User: A phenylalanine sits on a loop at the binding site of this arthropod guanylate cyclase. What suits the surface around it?

The target: MKDLQHEHMDILENEEIKLDWMFRFSLMHDVVKGMAYLHSSEIRSHGNLKSTNCVVDSRFVLKIADFGLHSIRIYDENDNEDSYAHWRRKLWTAPELLRMHSPPLEGTQKGDVYSFAIIAHEIVVRQGVFYTGNDMSPKEIIENVMYGSKTGFRPLLELANCDEGIMQVVRKCWAEEPTDRPDFQTLNQS

The starting minibinder: LIEFPLDANGRPDRESAFLAILLQGFSPEAREWIMAARTPAERRARVEAEAERLEREGLPPPEFRL

Reply: The binder sets two helices against that residue, Phe60, and runs its tail along the target's Val56. All structures and outcomes here come from computation, so they are plausible but unmeasured.

User: Binder Ala17, in the first helix, rests on target Phe23. Would you expect A17Q to loosen the hold?

Reply: No, it is predicted to tighten it. Gln17 keeps Phe23 and hydrogen-bonds to target Asp20, probably because its longer side chain reaches that polar neighbour. This variant becomes the incumbent, the design to beat.

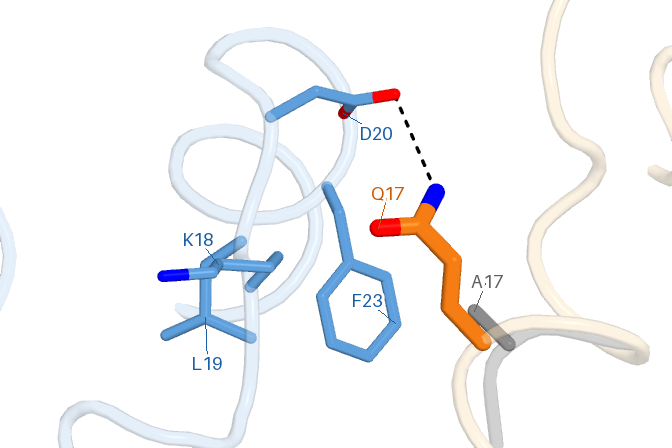
A17Q near target Asp20 and Phe23, with the old side chain gray, the new one orange and target residues blue. The close-ups each come from a single predicted structure, whose polar contacts are dashed; some don't hold up in repeat predictions, and the text doesn't count them.

User: Pro60, in the binder's tail, has no lasting contact. Is binding enhanced by P60N?

Reply: No, predicted binding is diminished. Asn60 only grazes target Glu7, and losing proline may slacken the tail. The incumbent stays.

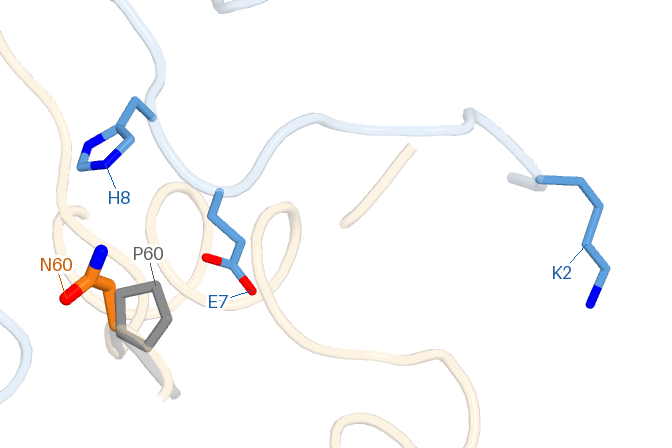
P60N near target Glu7 and His8.

User: Binder Leu22 lies against target Val56, Asp57, Ser58 and Phe60. Arg44, in the third helix, touches Phe60 and hydrogen-bonds to target Arg59's backbone. Should I worry that L22Q+R44N might wreck binding?

Reply: Yes, it is predicted to worsen greatly, and no reliable pose emerges. Lost nonpolar cover around Phe60 is a possible cause, though neither edit can be singled out.

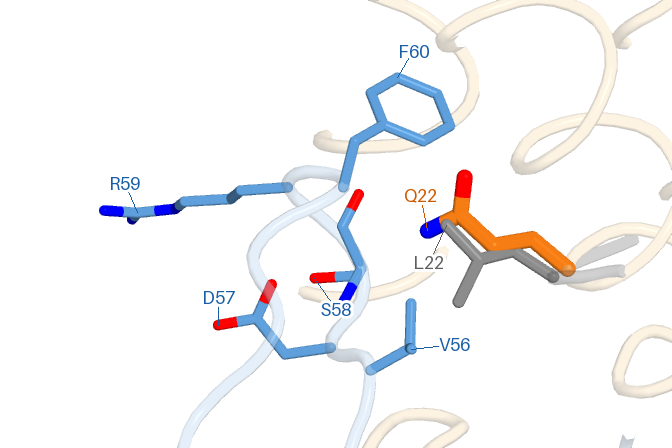
L22Q beside target Val56, Ser58 and Phe60.

User: Binder Arg14 touches target Phe23, hydrogen-bonds to Ser26 and forms a salt bridge with Asp30. What verdict would you give R14Q+R44Q, which also replaces that arginine by Phe60?

Reply: Unfavourable; modelled binding goes down. The pose shifts, with Gln14 bonding to the target backbone at Lys18 and Asp20, and Gln44 at Ser58. The lost salt bridge may contribute.

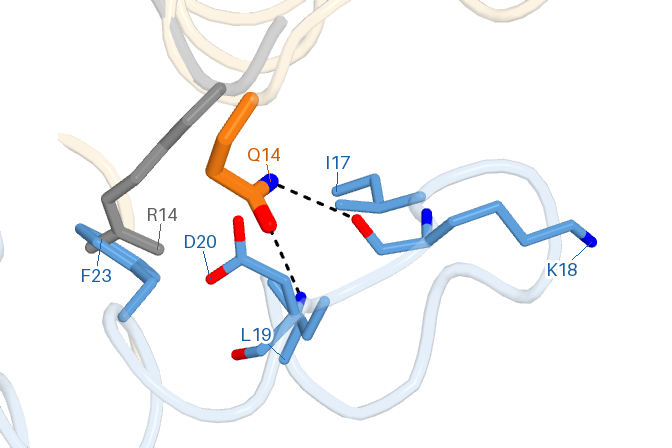
R14Q near target Lys18, Asp20 and Phe23, with the old binder laid onto the new pose.

User: Binder Gln24 touches target Ile17, and Leu22 still lies over Val56 and Phe60. Should L22N+Q24K be avoided?

Reply: Yes, predicted binding drops sharply, leaving no dependable pose. A polar residue at 22 is again suspect, but it has a companion edit here too.

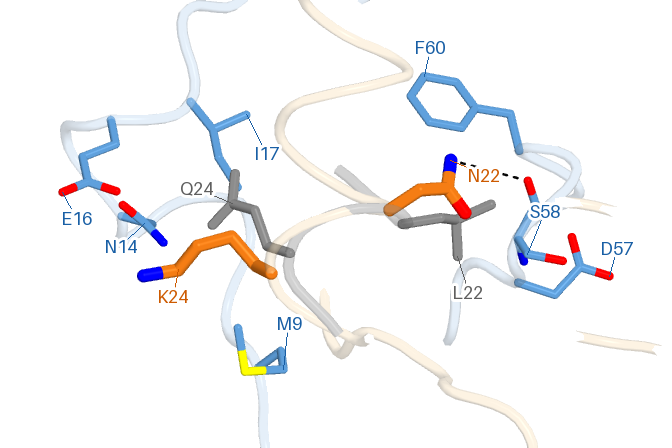
L22N+Q24K near target Ile17, Asp57 and Phe60.

User: The binder's last residue, Leu66, nestles among target Leu12, Ser51, Cys54 and Ile123. Comment on whether L66M favours binding.

Reply: The prediction disfavours it. Met66 keeps those neighbours and adds Leu27, but loses a backbone hydrogen bond to target Ile11. Flexible methionine may fit less snugly.

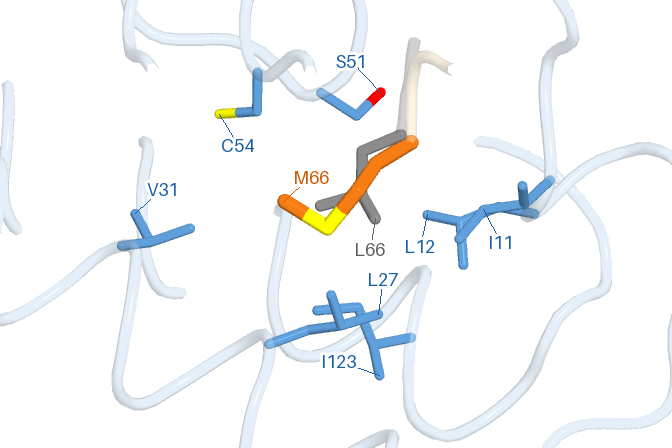
L66M among target Leu12, Leu27, Cys54 and Ile123.

User: Would you expect L66V, in that same leucine pocket, to loosen the hold?

Reply: Yes, the modelled hold loosens. Val66 loses target Ser51 and the same Ile11 bond. Both results suggest that the pocket wants leucine's particular shape.

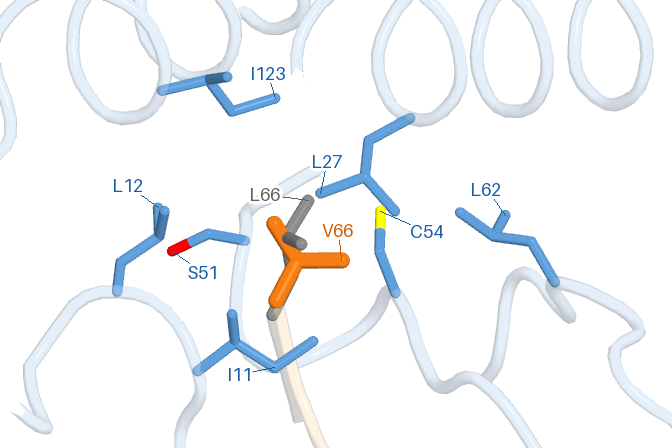
L66V among target Leu12, Cys54 and Ile123.

User: Binder Phe18, in the first helix, meets target Phe23, Leu27, Val56 and Phe60. Is binding enhanced by F18I?

Reply: Yes, enhanced in the prediction. Ile18 keeps all but Leu27, while binder Glu55 gains a salt bridge to target Arg59. A smaller hydrophobe may let the binder settle better. F18I joins the incumbent.

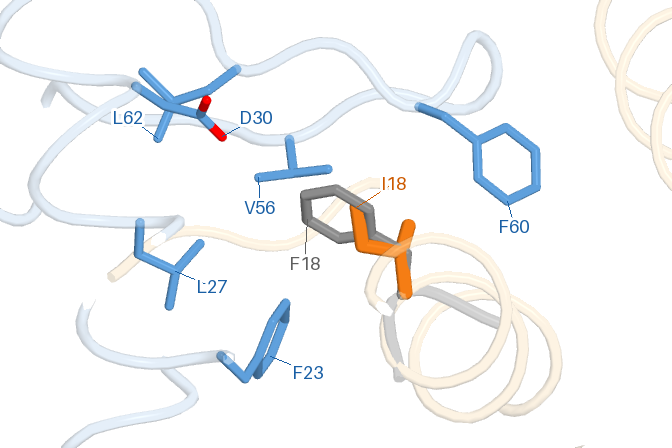
F18I among target Phe23, Leu27, Val56 and Phe60.

User: Binder Gln24 now just brushes target Met9, and Val47, in the third helix, touches Phe60. Should I fear Q24P+V47T?

Reply: No, it should enhance predicted binding, so both edits carry forward. Thr47, shaped like valine, keeps Phe60, while Pro24 makes no lasting contact. The tail picks up target His8, but the contacts give no clear explanation.

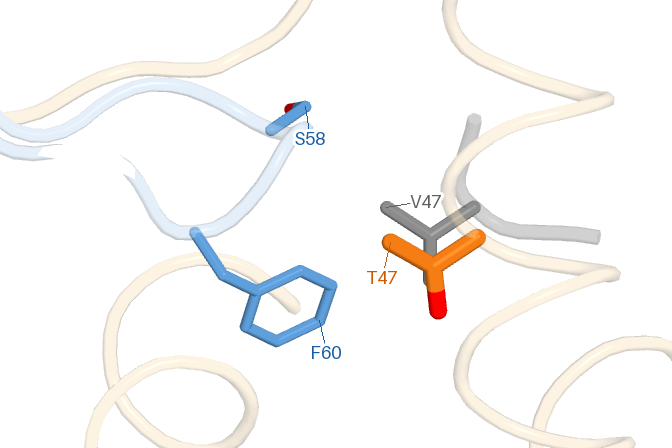
V47T beside target Ser58 and Phe60.

User: Binder Phe64 lies on target Met9, Ile11 and Val56, and Arg44 still meets Arg59 and Phe60. Your verdict on R44Y+F64R?

Reply: Unfavourable; computed binding falls. Tyr44 keeps only Phe60. Arg64 bonds to Met9's backbone and retains the backbone pairing with Val56, but stops packing against either. A charge may suit this greasy patch poorly, though either edit could be responsible.

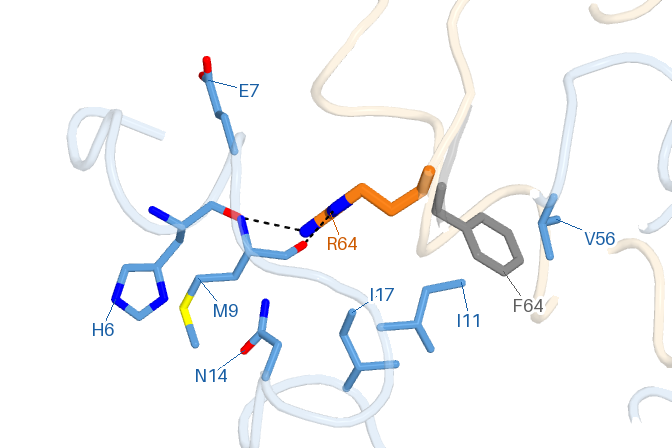
F64R near target Met9, Ile11 and Val56.

User: Two binder loop prolines make glancing contacts, Pro12 with target Asp20 and Pro61 with Ser58. Should P12L+P61D be avoided?

Reply: Yes, predicted binding drops. Leu12 remains marginal. Asp61 hydrogen-bonds to Ser58 but sits near target Asp57, so repulsion or added loop flexibility may outweigh the gain.

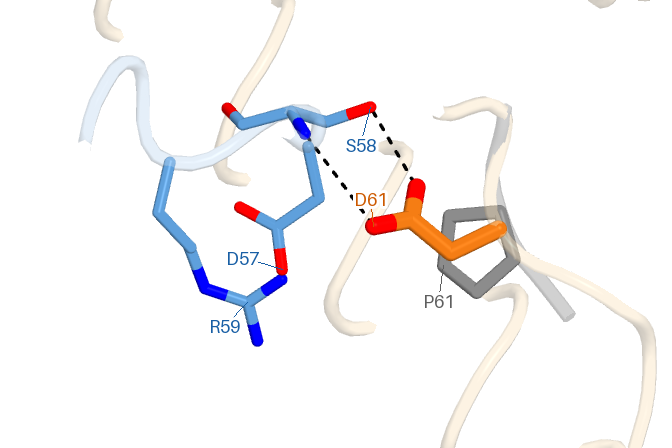
P61D beside target Asp57, Ser58 and Arg59.

User: Binder Leu22 now only skims target Val56, Asp57 and Ser58. Tail residue Arg65 touches target His8, Thr52 and Val55, pairs backbones with Met9 and Ile11, and salt-bridges Asp10. Does L22Y+R65M favour or disfavour binding?

Reply: It strongly disfavours predicted binding, with no trustworthy pose. Methionine cannot form the salt bridge, and tyrosine may crowd the interface; their effects cannot be separated.

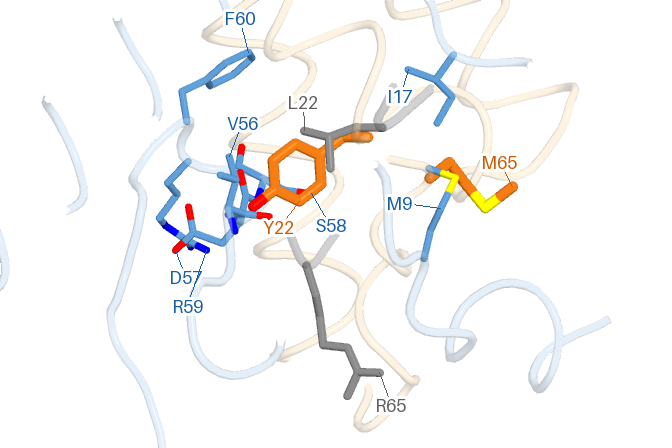
L22Y+R65M near target Met9, Val56 and Phe60, with the variant laid onto the earlier pose.

User: Binder Ile18 contacts target Phe23, Val56 and Phe60, while Gly25 has no regular partner. Would I18Y+G25S loosen the hold?

Reply: Yes, greatly, according to the prediction. Tyr18 adds target Leu27 and a hydrogen bond to Asp30, and Ser25 grazes Met9. Those gains don't explain the decline. Burying a hydroxyl or replacing glycine could be costly.

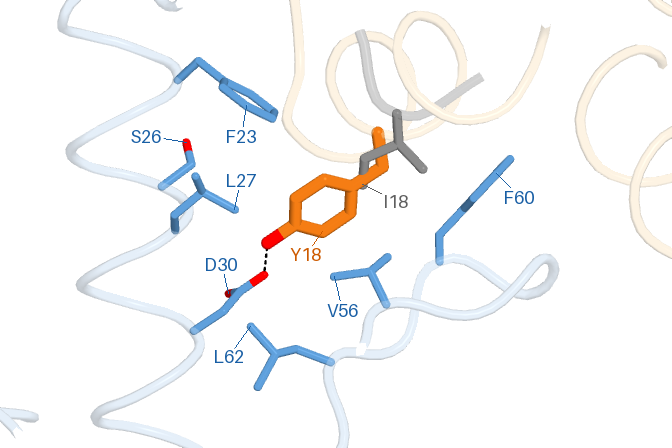
I18Y near target Phe23, Leu27, Asp30 and Phe60.

User: Binder Arg11, in a loop, touches target Met22, and Glu48, in the third helix, leans on target Arg59. Is binding enhanced by R11T+E48I?

Reply: Yes, it is predicted to be, and both edits enter the incumbent. Thr11 barely reaches target Asp20. Ile48 stays against Arg59, perhaps suiting its nonpolar stem, though the credit is uncertain. Binder Arg44's bond to that backbone disappears, so it seems dispensable.

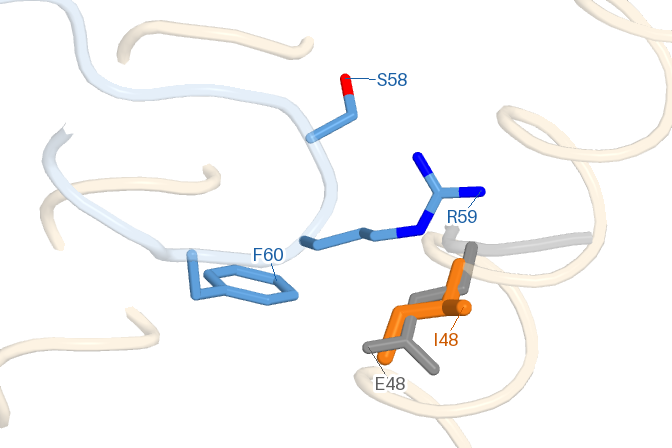
E48I beside target Arg59 and Phe60.

User: In the binder's tail, Glu63 touches target Val55, and Phe64 covers Met9, Ile11 and Val56. Should I worry about E63L+F64I?

Reply: Yes, binding is predicted to worsen. Leu63 adds target His8 and a backbone bond to Met9, but Ile64 no longer rests on Met9. As with Arg64, the missing ring may matter, though both edits come in pairs.

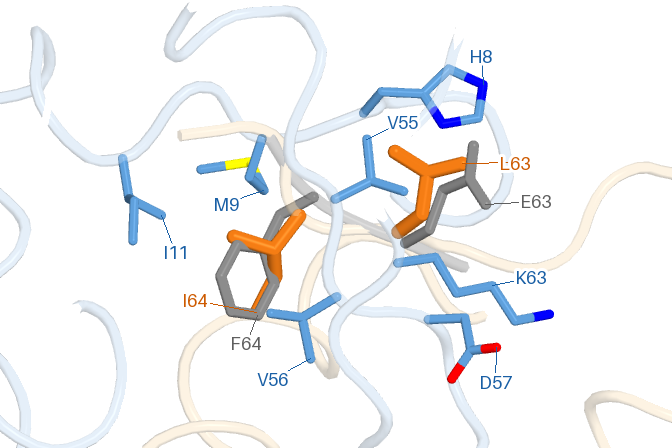
E63L+F64I near target His8, Met9, Val55 and Val56.

User: Which design comes out best, and what does this target want?

Reply: The incumbent carrying R11T+A17Q+F18I+Q24P+V47T+E48I, whose predicted binding is far better than the start's.

Its sequence: LIEFPLDANGTPDRESQILAILLPGFSPEAREWIMAARTPAERRARTIAEAERLEREGLPPPEFRL

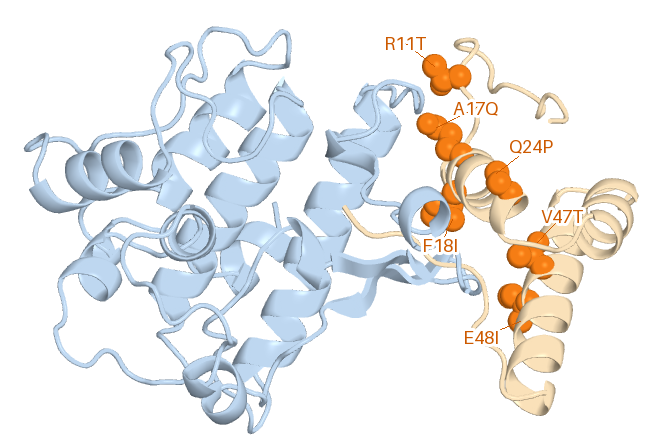
The final complex, with the target pale blue, the binder pale orange and side chains changed from the start as orange spheres.

The predictions favour a compact hydrophobe at binder position 18, between target Phe23, Val56 and Phe60, and glutamine at 17 to reach Asp20. They favour a tail that pairs with the target's backbone and ends in leucine, tucked beside Leu12 and Cys54.

Less certainly, since the evidence comes from paired edits, they favour keeping binder Leu22 and Phe64, along with Arg14 and Arg65 opposite target Asp30 and Asp10. In the best design, binder Arg44 and Thr47 flank Phe60, while Ile48, Glu52 and Glu55 surround Arg59.

They argue against resizing Leu66 or replacing the tail's Pro60, and more tentatively against polar or bulky residues at 22, tyrosine at 18 and an acid near target Asp57.